Client: A lone tryptophan sits on a helix near tyrosine-rich strands in my target, a BRCT domain-containing protein. What suits that surface?

The target sequence is: MIVGVQGTSSFDDYKVFLRAMGVALSGMPENDEYFYIYSAGPAKVNAMVMEFVNVSEKGMKSRGKKIKMYKVAPSWIAENFSEINYFAFLSKPSESNSKLVSEAQLNNVEVGIFKY

My starting antibody Fv is: VH: EVQLVQSGAEVKKPGSSVKVSCKASGGIFSNHGFSWVRQAPGQGLEWMGGITPRFDTTNYAQKFQGRVTITADESTSTAYMELSSLRSEDTAVYYCARGVGNNIIRLESWGQGTLVTVSS VL: NFMLTQPHSVSESPGKTVTISCTRSSGGDINPLVYWYQQRPGSAPTTVIYHANERPSGVPDRFSGSIDSSSNSASLTISGLKTEDEADYYCQSVDLSTNNLVFGGGTKLTVL

Consultant: Every structure and outcome here is computed, not measured. Numbering runs sequentially along each chain rather than following an antibody scheme.

Client: Could swapping light-chain asparagine 31 to histidine weaken the interaction?

Consultant: Unlikely; it is predicted to strengthen it greatly. The starting design has no reliable placement on the target, whereas His31, in CDR-L1, rests against target Tyr36 and Tyr70 and hydrogen-bonds to Tyr38. A polar ring plausibly suits these tyrosines by offering both packing and hydrogen bonding. This mutant becomes the running best.

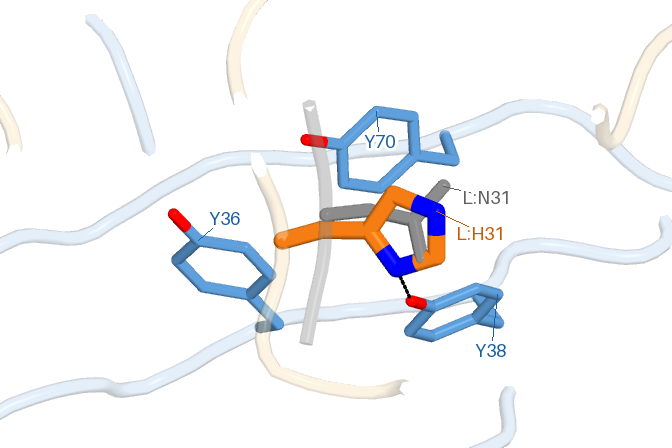
Light-chain asparagine 31 to histidine beside target Tyr36, Tyr38 and Tyr70, with the old side chain gray, the new one orange and target residues blue. Only one of the repeated predictions is pictured each time, with dashes for its possible hydrogen bonds; the text counts only contacts that most of the models share.

Client: Does light-chain aspartate 29 to glutamine weaken or strengthen the grip?

Consultant: It weakens the predicted grip sharply. Asp29, in CDR-L1, forms a salt bridge with target Lys68, and with glutamine the antibody has no convincing position. The lost negative charge is the likely cause. Asp29 stays.

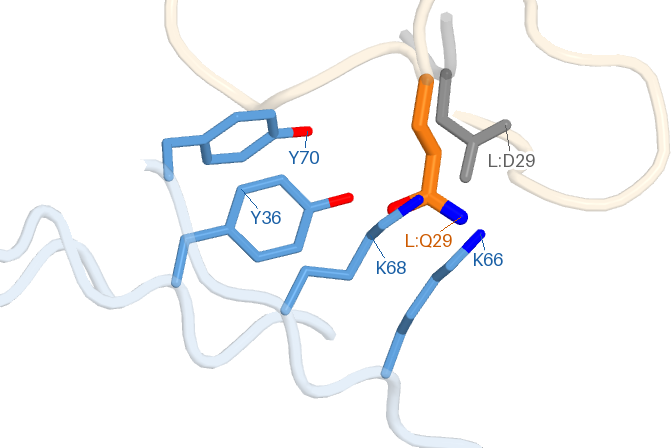
Light-chain aspartate 29 to glutamine, overlaid on the earlier design's pose, with target Tyr36, Lys66, Lys68 and Tyr70.

Client: Is the light-chain asparagine 99 to aspartate mutant going to bind worse?

Consultant: Yes, far worse in the model. Asn99, in CDR-L3, hydrogen-bonds to target Trp76, while aspartate leaves the docking uncertain. The neutral amide seems to matter, and an acid may also be unwelcome near target Glu79. The swap is dropped.

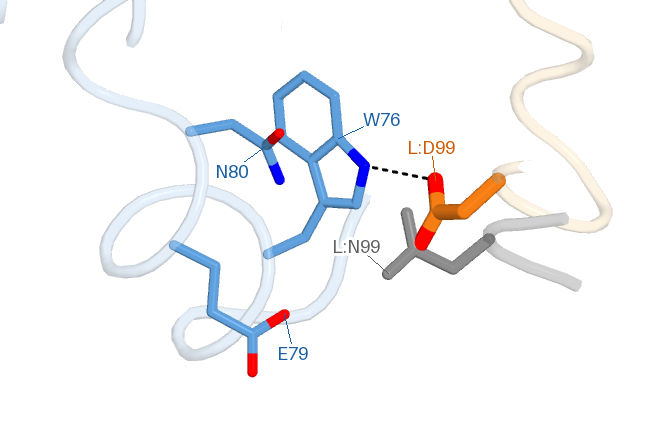
Light-chain asparagine 99 to aspartate, with target Trp76, Glu79 and Asn80.

Client: Does heavy-chain valine 100 to leucine, together with light-chain aspartate 29 to asparagine, impair binding?

Consultant: Yes, predicted binding is badly impaired. Heavy-chain Val100, in CDR-H3, lies against target Ser82 and hydrogen-bonds to it through the backbone, while light-chain Asp29 pairs with target Lys68. The mutant yields no dependable complex. Lost charge, added bulk or both could be responsible, and neither swap is kept.

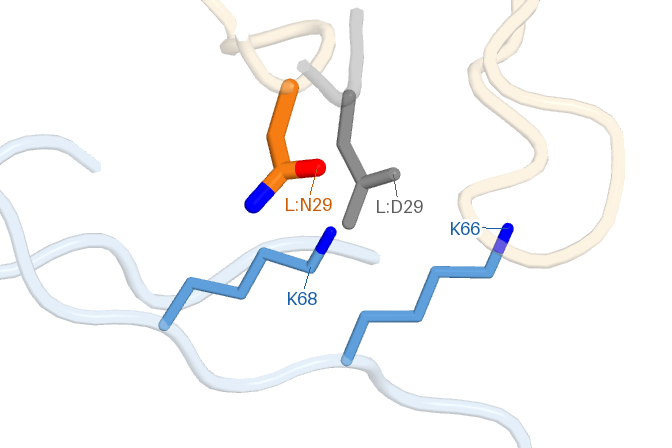
Light-chain aspartate 29 to asparagine, with target Lys66 and Lys68.

Client: Is heavy-chain arginine 54 to histidine something I'd regret ordering?

Consultant: Not really; expected binding is about unchanged. Arg54, in CDR-H2, makes a salt bridge with target Glu103, which histidine only grazes. Heavy-chain Val100 also loses its contacts with target Ser82, and heavy-chain Asn103 its backbone hydrogen bond with target Glu79. These contacts appear dispensable, but without a gain the running best keeps arginine.

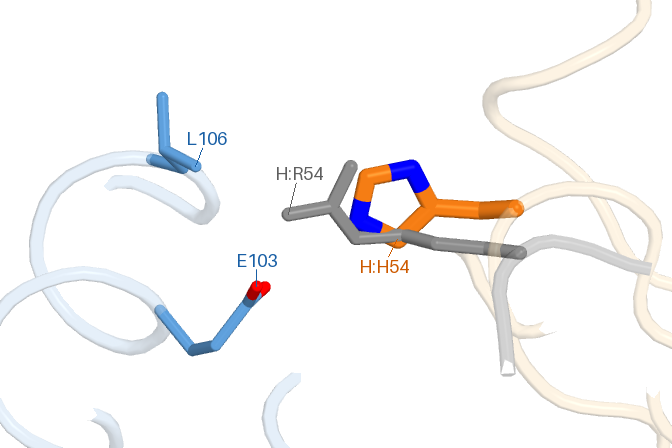
Heavy-chain arginine 54 to histidine, with target Glu103 and Leu106.

Client: Could heavy-chain arginine 106 to proline weaken the interaction?

Consultant: Yes, it is predicted to weaken it severely. Arg106, in CDR-H3, leans on target Glu83, and with proline no trustworthy arrangement emerges. A long, positive side chain probably suits this acidic spot, and proline may also distort the loop. Arginine remains.

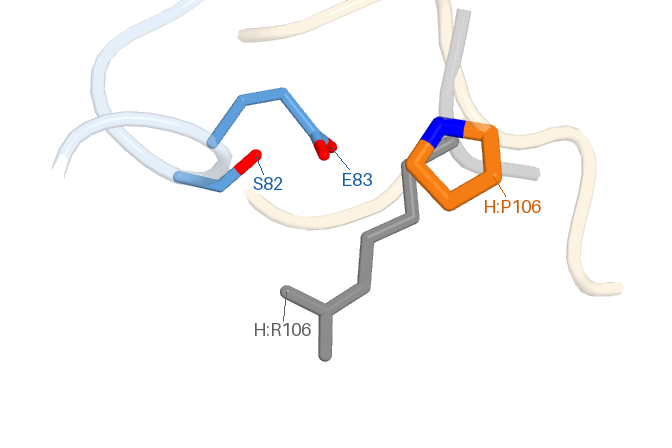
Heavy-chain arginine 106 to proline, with target Ser82 and Glu83.

Client: Do heavy-chain isoleucine 105 to valine and arginine 106 to leucine together weaken or strengthen the grip?

Consultant: They weaken the modelled grip greatly. In the running best, Ile105 just brushes target Trp76 and Asn80, and its neighbour Arg106 meets target Glu83. The mutant cannot be placed with confidence. That fits a need for arginine, though the shorter valine may contribute. Both swaps are set aside.

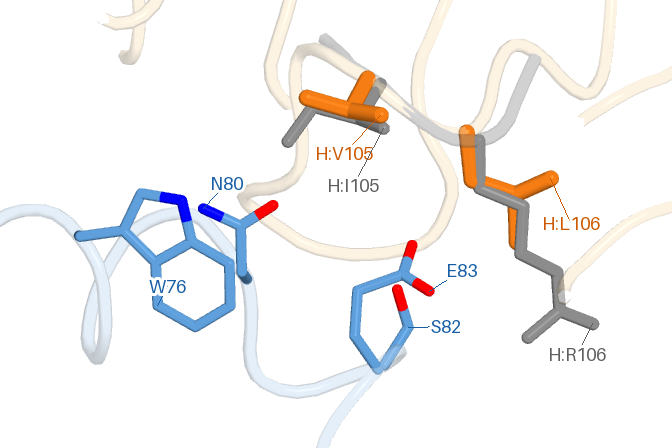
Heavy-chain isoleucine 105 to valine and arginine 106 to leucine, with target Trp76, Asn80, Ser82 and Glu83.

Client: Is the light-chain isoleucine 30 to leucine mutant going to bind worse?

Consultant: No, about equally, by prediction. Ile30, in CDR-L1, skims target Tyr36 and Tyr70, and leucine skims only the latter. Light-chain His31 and Leu33 lose their packing against target Tyr36 and Glu83, respectively, at little apparent cost. So marginal a side chain seems to tolerate reshaping. The running best keeps isoleucine.

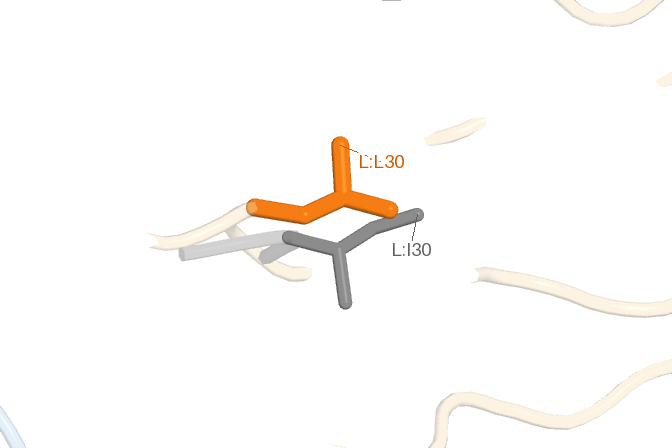
Light-chain isoleucine 30 to leucine, with no target residue near enough to draw.

Client: Does light-chain proline 32 to arginine impair binding?

Consultant: No, it improves predicted binding greatly. Pro32, in CDR-L1, sits against target Ile2 and Tyr36. Arginine keeps those contacts, forms a salt bridge with target Asp32, and lies along target Tyr34, hydrogen-bonding to that residue's backbone. Its own backbone bonds to target Tyr38. Its long stem apparently supplies packing while its charged tip reaches the acid.

Elsewhere, heavy-chain Asn103 gains a hydrogen bond to target Asn80, and heavy-chain Ile105 settles against target Asn80 and Glu83, while heavy-chain Phe55, Thr57 and Val100 give up contacts. This mutant, which retains light-chain His31, becomes the running best.

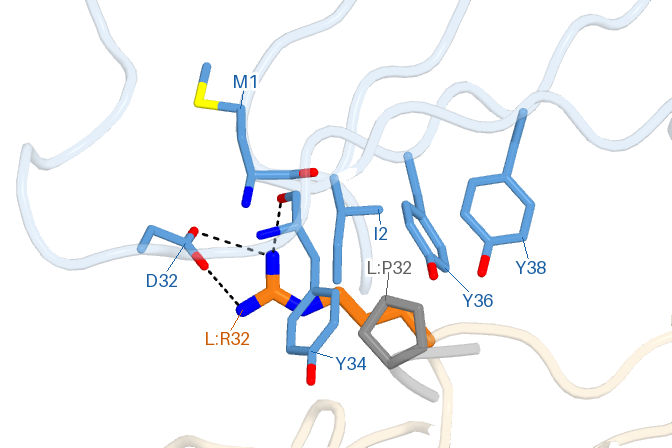
Light-chain proline 32 to arginine, with target Ile2, Asp32, Tyr34, Tyr36 and Tyr38.

Client: Would I regret ordering light-chain aspartate 29 to asparagine by itself?

Consultant: Probably; computed binding gets much worse. Aspartate still pairs with target Lys68 in the running best, and asparagine leaves no clear binding mode. Because asparagine is nearly the same size, this points to charge, in agreement with the glutamine mutant. Aspartate is retained.

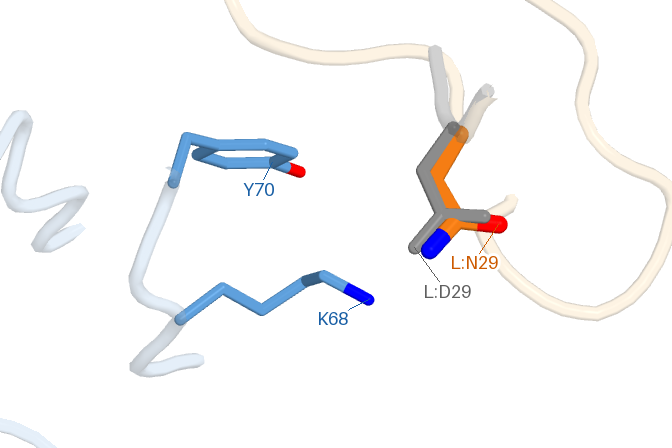
Light-chain aspartate 29 to asparagine, overlaid on the earlier design's pose, with target Lys68 and Tyr70.

Client: Could heavy-chain asparagine 102 to alanine, plus light-chain asparagine 53 to valine, weaken the interaction?

Consultant: Unlikely; the pair is predicted to strengthen it. Asn102, in CDR-H3, only grazes target Glu79, Ser82 and Asn107, and alanine makes no lasting contact. In CDR-L2, both Asn53 and Val53 rest on target Tyr34. Light-chain Leu33 gains packing against target Tyr38, while heavy-chain Ile105 and light-chain Asn99 lose contacts with target Asn80. Valine may offer the tyrosine ring a better nonpolar partner, but neither swap can be credited alone. Both join the running best.

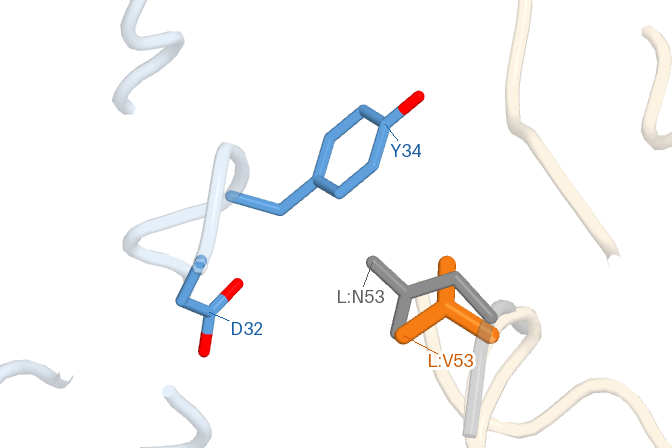
Light-chain asparagine 53 to valine, with target Asp32 and Tyr34.

Client: Does light-chain arginine 32 to proline weaken or strengthen the grip in this background?

Consultant: It weakens the expected grip substantially. Proline still touches target Ile2, Tyr34 and Tyr36, but the salt bridge and hydrogen bonds of arginine disappear. Light-chain His31 also loses hold of target Tyr38, and heavy-chain Arg106 loses a backbone hydrogen bond to target Glu83. New packing by heavy-chain Phe55 on target Ala78 and Glu103 does not compensate. Packing alone seems insufficient here, so arginine stays.

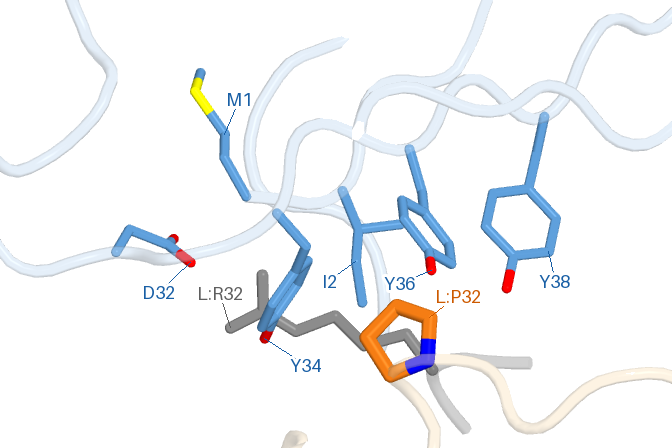
Light-chain arginine 32 to proline, with target Ile2, Asp32, Tyr34, Tyr36 and Tyr38.

Client: Is the light-chain asparagine 99 to histidine mutant going to bind worse?

Consultant: Yes, it is predicted to bind far worse. Histidine presses against target Trp76 but loses asparagine's hydrogen bond to it. Heavy-chain Ile105 and Arg106 lose contacts with target Glu83, and light-chain His31 its packing on target Tyr38, although heavy-chain Phe55 and light-chain Ile67 gain contacts. Together with the aspartate mutant, this suggests a need for a small, neutral amide. Asparagine is kept.

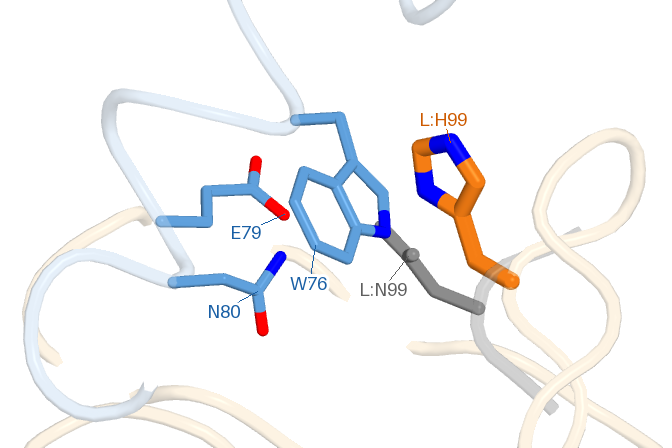
Light-chain asparagine 99 to histidine, with target Trp76, Glu79 and Asn80.

Client: Does heavy-chain asparagine 103 to histidine impair binding?

Consultant: Yes, modelled binding is heavily impaired. Asn103, in CDR-H3, hydrogen-bonds to target Asn80, Ser82 and Glu83, whereas histidine merely lies against target Glu79 and Asn80. The bulkier ring probably cannot reproduce the amide's bonding geometry. The running best is unchanged.

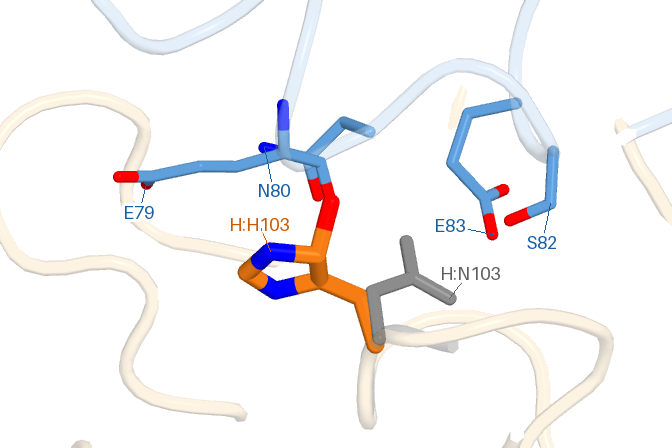
Heavy-chain asparagine 103 to histidine, with target Glu79, Asn80, Ser82 and Glu83.

Client: Which design comes out best overall?

Consultant: The one carrying light-chain His31, Arg32 and Val53 with heavy-chain Ala102, which is predicted to bind far better than the start.

Its sequence is: VH: EVQLVQSGAEVKKPGSSVKVSCKASGGIFSNHGFSWVRQAPGQGLEWMGGITPRFDTTNYAQKFQGRVTITADESTSTAYMELSSLRSEDTAVYYCARGVGANIIRLESWGQGTLVTVSS VL: NFMLTQPHSVSESPGKTVTISCTRSSGGDIHRLVYWYQQRPGSAPTTVIYHAVERPSGVPDRFSGSIDSSSNSASLTISGLKTEDEADYYCQSVDLSTNNLVFGGGTKLTVL

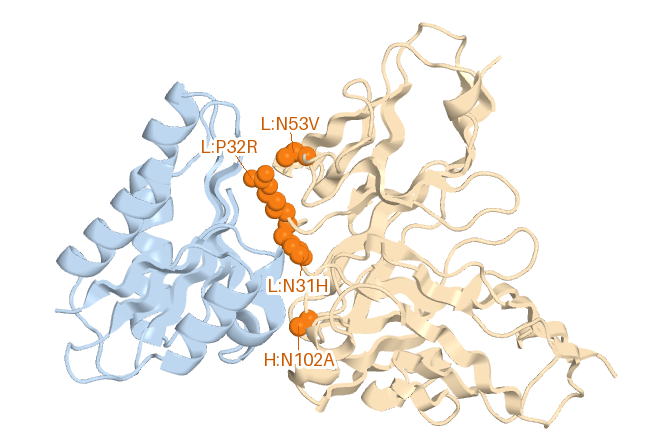
The whole final complex, with the target pale blue, the binder pale orange and side chains that differ from the start as orange spheres.

Client: So what does this target want from a binder?

Consultant: Along the strands, the predictions favor a light chain with an acid at 29 for target Lys68, histidine at 31 among the tyrosines, and arginine at 32 to cover nonpolar surface and reach target Asp32. On the helical side, they favor small amides: light-chain Asn99 for target Trp76, and heavy-chain Asn103 for target Asn80, Ser82 and Glu83. Heavy-chain Arg106 appears worth keeping beside that same glutamate. Light-chain Val53 and heavy-chain Ala102 are supported only as a pair, while heavy-chain 54 and light-chain 30 tolerate the swaps tried.

The predictions argue against neutralizing light-chain Asp29, putting proline at light-chain 32 or heavy-chain 106, placing an acid at light-chain 99, or trading either key asparagine's hydrogen bonds for ring packing.